Editing a minibinder against a bacterial carrier domain-containing protein

Target sequence: MASLKDTILEYVKNEYLEEGSDEEITYDTALISGGIVDSFSMISLKVFLETKFNIDIPDAKASPEAFDSVNNIVKLLKEFSVEDGSASGGNAK

Starting binder sequence: SEKERRLRLRRVRRFGEMLLDALIESEKPEKLFKKYKRILEMFYNSDEFSDEAKELIKKYIDRLEEARKEKEAQ

Co-folded model of the target and the binder:
């Protein structure tokens, strides 16, 4: 079962890296401030997250800072109760 | 450059396909259609896209409308 951050990492790699690119994207790579994801791409990334996880991300929460890394995006998704594996959420007591 | 042009067109195409897939799978396609059309129209009216990219954006607006109508008929 793919983790939340791995699901998002794979999407970002598939959408924003050219095939054959030397660039790597990791969980901490600066996506927005590093120039990998521009304003058009940030809107498309927001739509991806909303459709994949069936949530609605207000524009106020969809800041360049919130989307600047896979780890930051995971942190944002947890604010909407989206958890990796689900099993860890069930054992949070 | 020609490589940058092709890359930008690819990104527009992939975004459009994602919107179409989401609309087709939606249980409430009218609401989603209005949202996606507004986003694509915003891009179409932007000065940041080439004429070629804008034509592709318009094709996706048309395809979203066709998909919406097909779901309405079901």
């Amino acid at each position: 079962m793919a983790s939340l951050k791995d699901t998002i990492l794979e999407y970002v790699k598939n959408e924003y890296l050219e095939e054959g690119s030397d660039e790597e994207i990791t969980y901490d790579t600066a996506l927005i401030s590093g120039g990998i994801v521009d304003s058009f791409s940030m809107i498309s990334l927001k739509v991806f997250l909303e459709t994949k996880f069936n949530i609605d991300i207000p524009d106020a929460k969809a800041s360049p800072e919130a989307f600047d890394s896979v780890n930051n995006i995971v942190k944002l998704l947890k604010e909407f109760s989206v958890e990796d594996g689900s099993a860890s959420g069930g054992n949070a007591k | 450059s020609e490589k940058e042009r092709r890359l930008r067109l690819r990104r527009v195409r992939r975004f459009g396909e994602m919107l179409l897939d989401a609309l087709i799978e939606s249980e409430k396609p009218e609401k989603l259609f209005k949202k996606y059309k507004r986003i694509l129209e915003m891009f179409y009216n932007s000065d940041e896209f080439s004429d070629e990219a804008k034509e592709l954006i318009k094709k996706y607006i048309d395809r979203l409308e066709e998909a919406r109508k097909e779901k309405e008929a079901q």

All structures here are computed, and every verdict on binding is a prediction drawn from a modelled interface, not a measurement.

True or false: F15L strengthens predicted binding? In the starting design, our first reference, binder F15 lies against target F40, S44 and V47.

False; predicted binding is essentially unchanged, and the reference stays. Leucine keeps F40 and S44 and trades V47 for target I43. Binder L19 takes over from Y36 against target V47, and binder K35 gains a salt bridge to target D56. This largely nonpolar patch seems able to accept leucine in place of the ring.

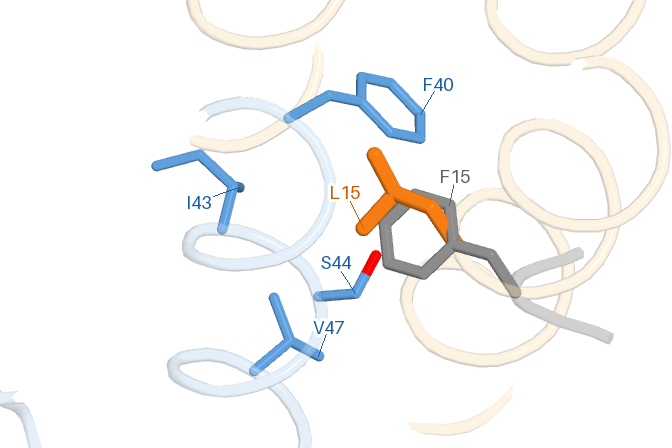
F15L beside target F40, I43, S44 and V47, with the old side chain gray, the new one orange and target residues blue. The close-ups each come from a single predicted structure, whose polar contacts are dashed; the text counts only contacts that most of the models share.

True or false: relative to the reference, L7V+F15D+E48K would favor binding in the model? Binder L7 rests on target E18, F15 covers the patch just described, and binder E48 grazes target S39.

False; it is predicted to disfavor binding greatly, and is dropped. The candidate cannot be placed reliably on the target. Burying aspartate's charge among nonpolar side chains is a plausible cause, though the edits are not separated.

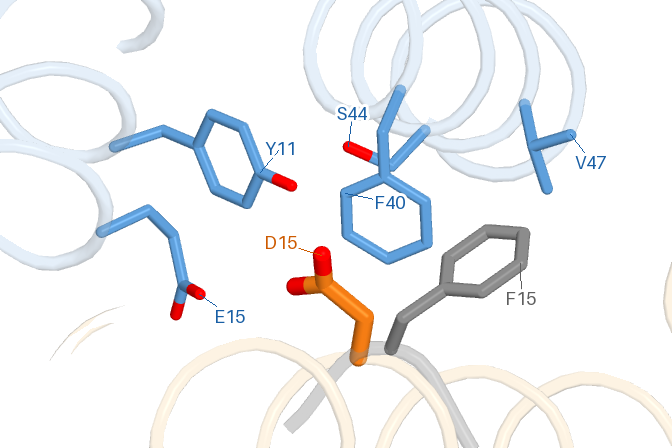
F15D, laid onto the earlier design's pose, near target F40, S44 and V47.

Can you tell me plainly whether R11A+F43Y+E48L helps or harms predicted binding? Binder R11 brushes target E15, Y16 and F40, binder F43 sits against target F40 and I43, and binder E48 is at the edge of target S39.

It harms it, so the reference stands. The model again finds no trustworthy arrangement. Tyrosine may bring an unwelcome hydroxyl to a greasy contact, and alanine offers little surface, but no single edit can be blamed.

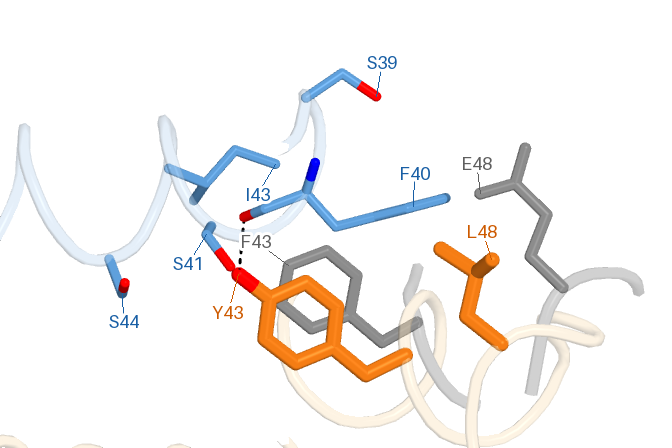
F43Y+E48L near target S39, F40 and I43.

Is predicted binding better after K3M, or not? Binder K3, at the start of the first helix, only skims target E18.

Not better; it is about the same, and the edit is not kept. Methionine makes no lasting contact with the target, and the lysine's faint one was probably worth little.

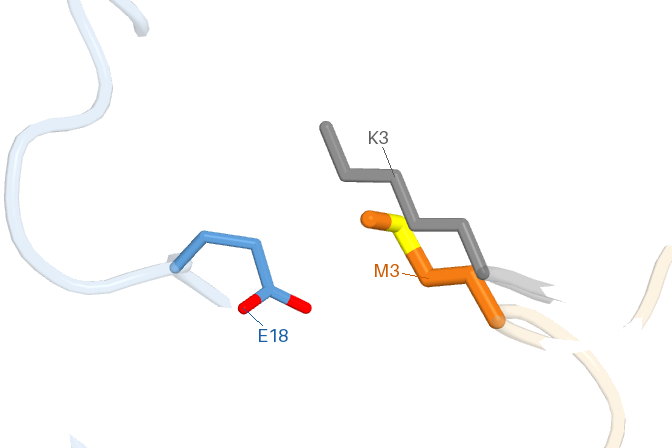
K3M near target E18.

Is R14E+F43T expected to be harmful or helpful to the complex? Binder R14 hydrogen-bonds to the backbone of target N14 and leans on target E15, while binder F43 meets target F40 and I43.

Harmful, by the prediction, and it is set aside. Glutamate puts a negative charge close to target E15, and threonine keeps F40 but loses I43. Binder R11 gains a hydrogen bond to the backbone of target E15, yet charge repulsion, reduced nonpolar cover or both likely outweigh it.

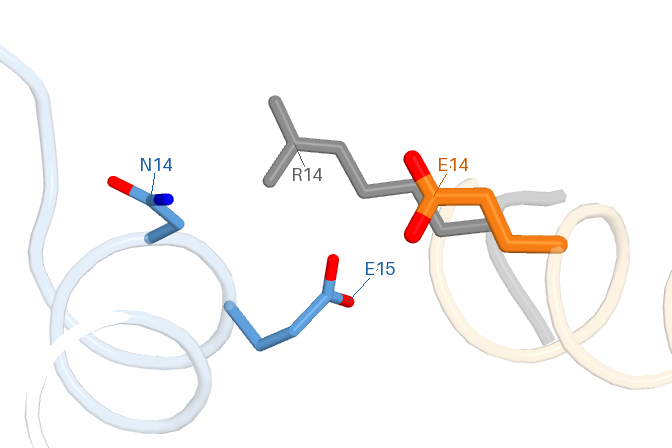
R14E beside target N14 and E15.

True or false: R11M strengthens predicted binding? Binder R11, in the first helix, has only glancing contact with target E15, Y16 and F40.

True, predicted binding improves, and this candidate becomes the reference. Methionine itself only brushes target F40, S41 and S44. Elsewhere, binder R6 forms a salt bridge with target E18, R10 hydrogen-bonds to the backbone of target L17, and binder S46 meets target F40 as F15 leaves it. A flexible, uncharged side chain may let the helix settle more favorably.

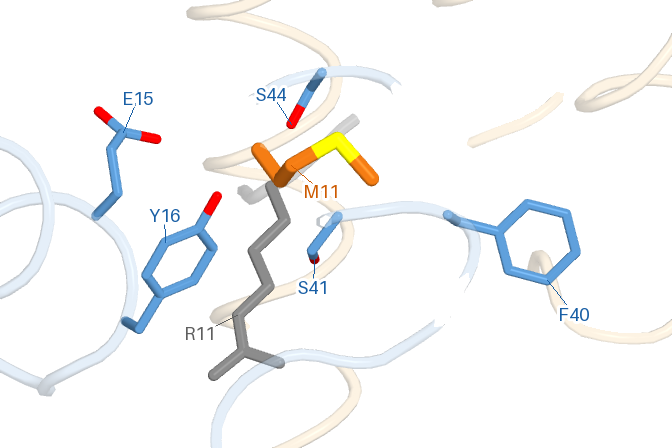
R11M among target E15, Y16, F40, S41 and S44.

True or false: relative to the new reference, F15I would favor binding in the model? Binder F15 now rests on target S44 and V47.

False; predicted binding is much weaker, and F15 stays. Isoleucine holds only S44, although binder L19 picks up target V47. Since leucine was tolerated in the starting design, shape probably matters as well as greasiness: isoleucine branches right next to the backbone, which may fit this helical site poorly.

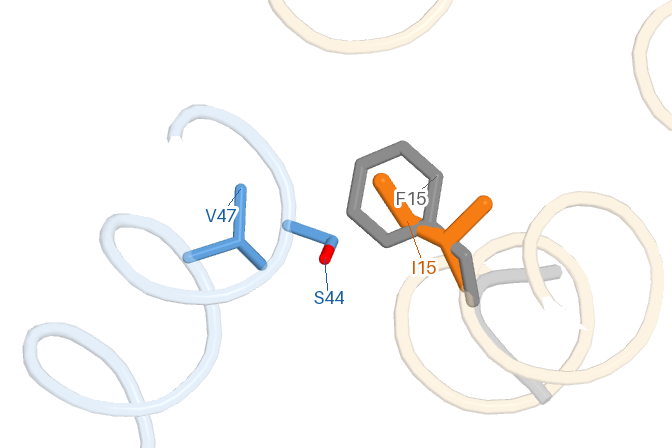
F15I beside target S44 and V47.

Plainly put, does R6Y+M11Y+R14L help or harm predicted binding? Binder R6 pairs with target E18, M11 lightly meets target F40, S41 and S44, and R14 has a hydrogen bond to target N14 and a salt bridge to target E15.

It harms it badly, and is discarded. No dependable model of the complex emerges. Removing arginines that face an acidic stretch could explain this, as could crowding from tyrosine at binder position 11.

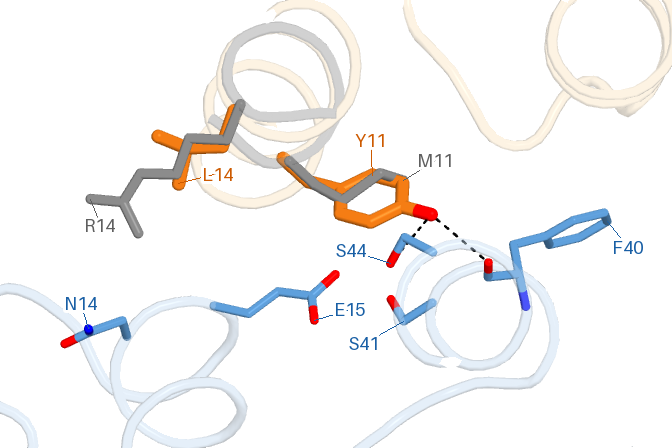
M11Y+R14L near target N14, E15, F40, S41 and S44.

Is predicted binding better after L19V+S46D, or not? Binder L19 is just within reach of target V47, and binder S46, in a loop, lies against target F40.

No, it is worse, and neither edit is kept. Both new residues retain those contacts, and binder M11 sits more firmly on target S44, so the contacts do not explain the loss. A charge beside a nonpolar ring, or valine's weaker taste for helices, might contribute.

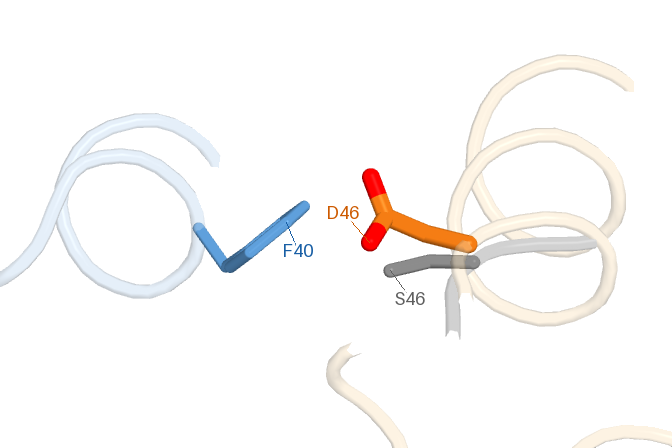
S46D beside target F40.

Is K3G+E4K expected to be harmful or helpful to the complex? Binder K3 now lies against target E18, while binder E4 has no regular partner on the target.

Helpful, by the prediction, and both edits enter the reference. Each new residue only grazes target E18, and binder R6 loses its salt bridge there. However, binder L7 gains target Y16 and L17, and M11 settles onto target S41. Removing a negative charge near this acidic loop may help, as may a more flexible helix tip; the credit belongs to the pair.

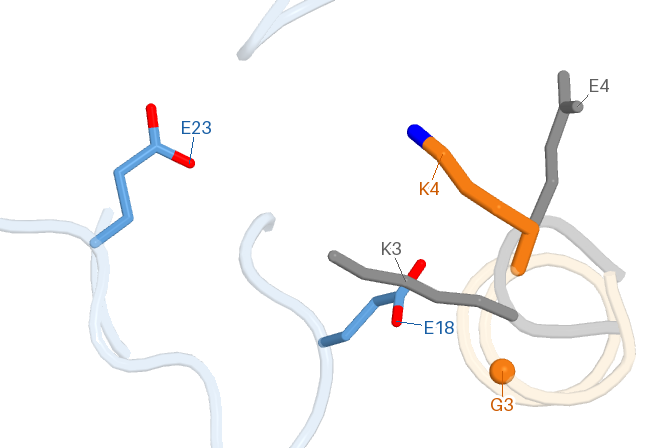
K3G+E4K near target E18 and E23.

True or false: G3Q+K4L+E48D strengthens predicted binding? Binder G3 and K4 both skim target E18, and binder E48 now rests against target F40.

False; predicted binding gets far weaker, and the reference holds. Glutamine reaches E18 and aspartate keeps F40, but leucine finds no partner and binder M11 loses target S41. Replacing the recently gained glycine and lysine may unsettle the helix, though these modest contact changes hardly account for so large a drop.

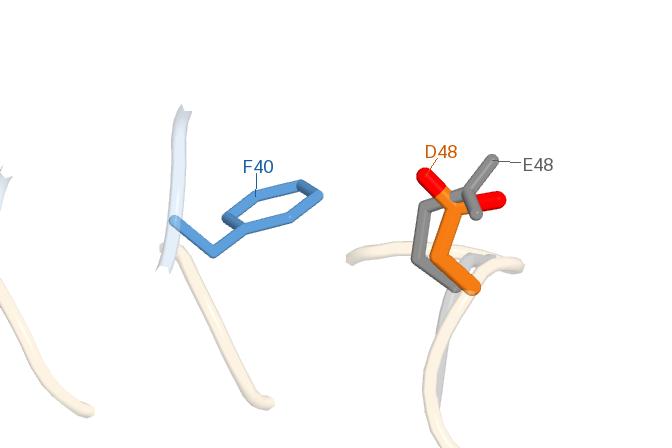
E48D beside target F40.

True or false: relative to the reference, L7R would favor binding in the model? Binder L7 nestles against target Y16, L17 and E18.

False; it is predicted to disfavor binding, so L7 stays. Arginine forms a salt bridge with E18 but gives up Y16 and L17. The hydrogen bonds from binder R10 and R14 to the target backbone also go, as does M11's contact with target S41. Leucine's nonpolar fit apparently positions this whole stretch, which an added charge pair cannot replace.

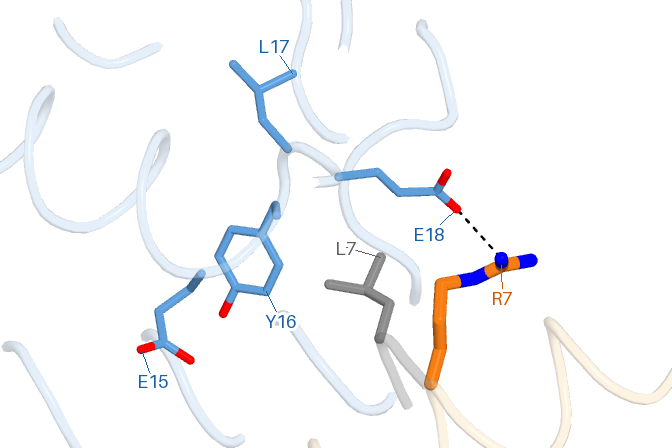
L7R beside target E15, Y16, L17 and E18.

Can you say plainly whether M18N+A22E helps or harms predicted binding? Binder M18 lies across target V47 and F48, and A22, a helical turn further on, just reaches target T51.

It harms it, and is not carried forward. Glutamate makes fuller contact with T51, but asparagine loses F48 and only brushes V47 and T51. A short polar side chain probably covers this nonpolar surface poorly, although the glutamate may share the blame.

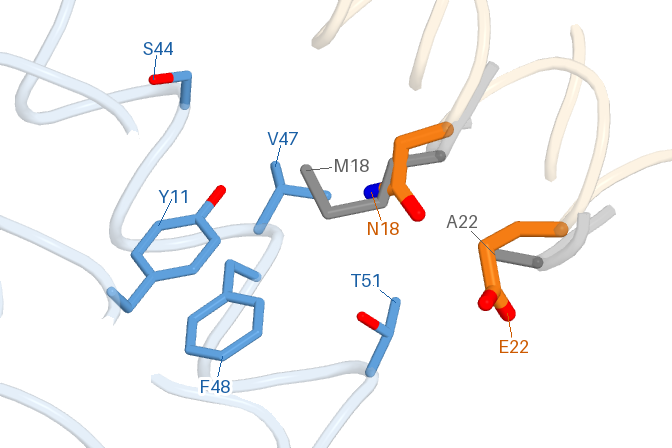
M18N+A22E near target V47, F48 and T51.

Is predicted binding better after E25S, or not? Binder E25 makes a faint contact with N91 near the end of the target chain.

Not better; it is roughly unchanged, and the reference remains. Serine has no persistent target contact, which suggests that this peripheral position contributes little.

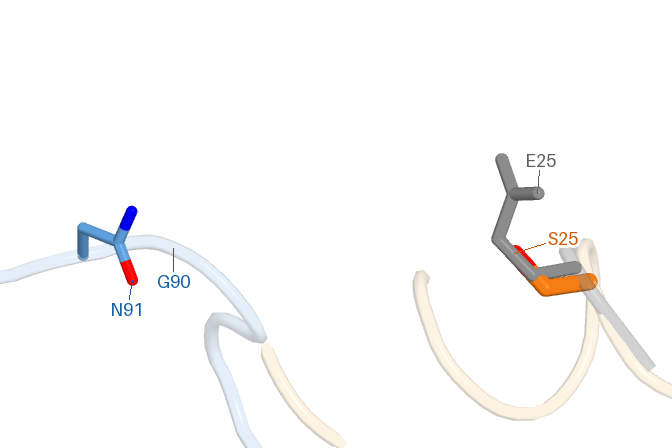
E25S near target G90 and N91.

Is K4N+R10V expected to be harmful or helpful to the complex? Binder K4 grazes target E18, and R10 hydrogen-bonds to the backbone of target E15 and L17.

Very harmful, by the prediction, and it is dropped. Neither new residue stays in touch with the target, and binder L7 loses target Y16, L17 and E18, while L19 gains target V47. Valine's side chain cannot make arginine's hydrogen bonds, and both edits remove positive charge, so this end of the helix likely comes away from the acidic loop.

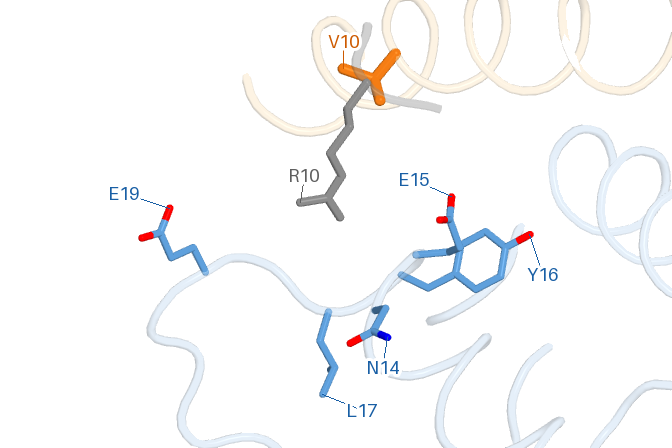
R10V near target E15, Y16, L17 and E19.

True or false: L20I+F49N+E72L strengthens predicted binding? Binder F49, in a loop, lies against target F40, while L20 in the first helix and E72 in the third have no consistent target contact.

True, predicted binding improves, and this candidate becomes the reference. Asparagine only skims F40, and the other new residues remain off the interface. Binder R8 and V12 now meet target F40 as binder S46 and E48 leave it, and M11 gains target Y16. Removing the loop's ring may let the first helix close on F40, but none of the edits is tested alone.

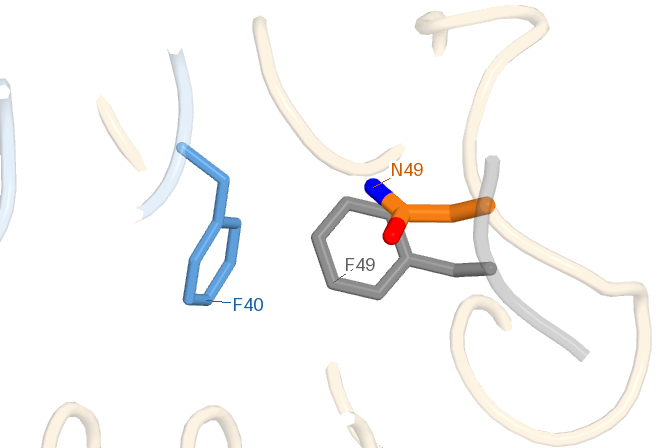
F49N beside target F40.

That candidate is the best overall, carrying K3G+E4K+R11M+L20I+F49N+E72L. It is predicted to bind far better than the start, with a confidently modelled interface.

Final binder sequence: SEGKRRLRLRMVRRFGEMLIDALIESEKPEKLFKKYKRILEMFYNSDENSDEAKELIKKYIDRLEEARKEKLAQ

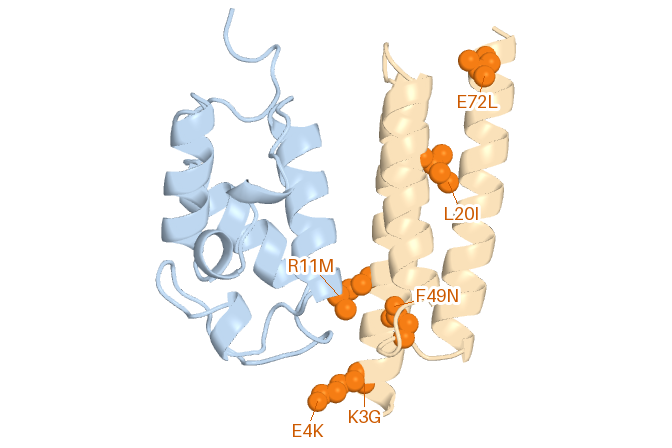
The whole final complex, with the target pale blue, the binder pale orange and side chains that differ from the start as orange spheres.

So what does this target want from a binder? The predictions favor nonpolar cover for target F40, I43, V47 and F48, supplied by binder V12, F15, M18, Y36 and F43. Binder position 15 does well with phenylalanine and tolerated leucine early on. Against target Y16 and L17, they favor leucine at binder position 7, with methionine at 11 alongside Y16.

Around that core, the final model pairs binder R8 with target D38, R14 with target E15 and K35 with target E50, while R10 hydrogen-bonds to the backbone of target L17. Binder G3 and K4 are favored as a pair. Like charges remain between binder K35 and target K46, and between binder E48 and target D38, with no candidate isolating their cost.

The predictions argue most directly against isoleucine at binder position 15 and arginine at 7. With less certainty, since the edits came in groups, they also discourage removing the arginines at 10 and 14, or putting polar side chains at 15, 18 and 43.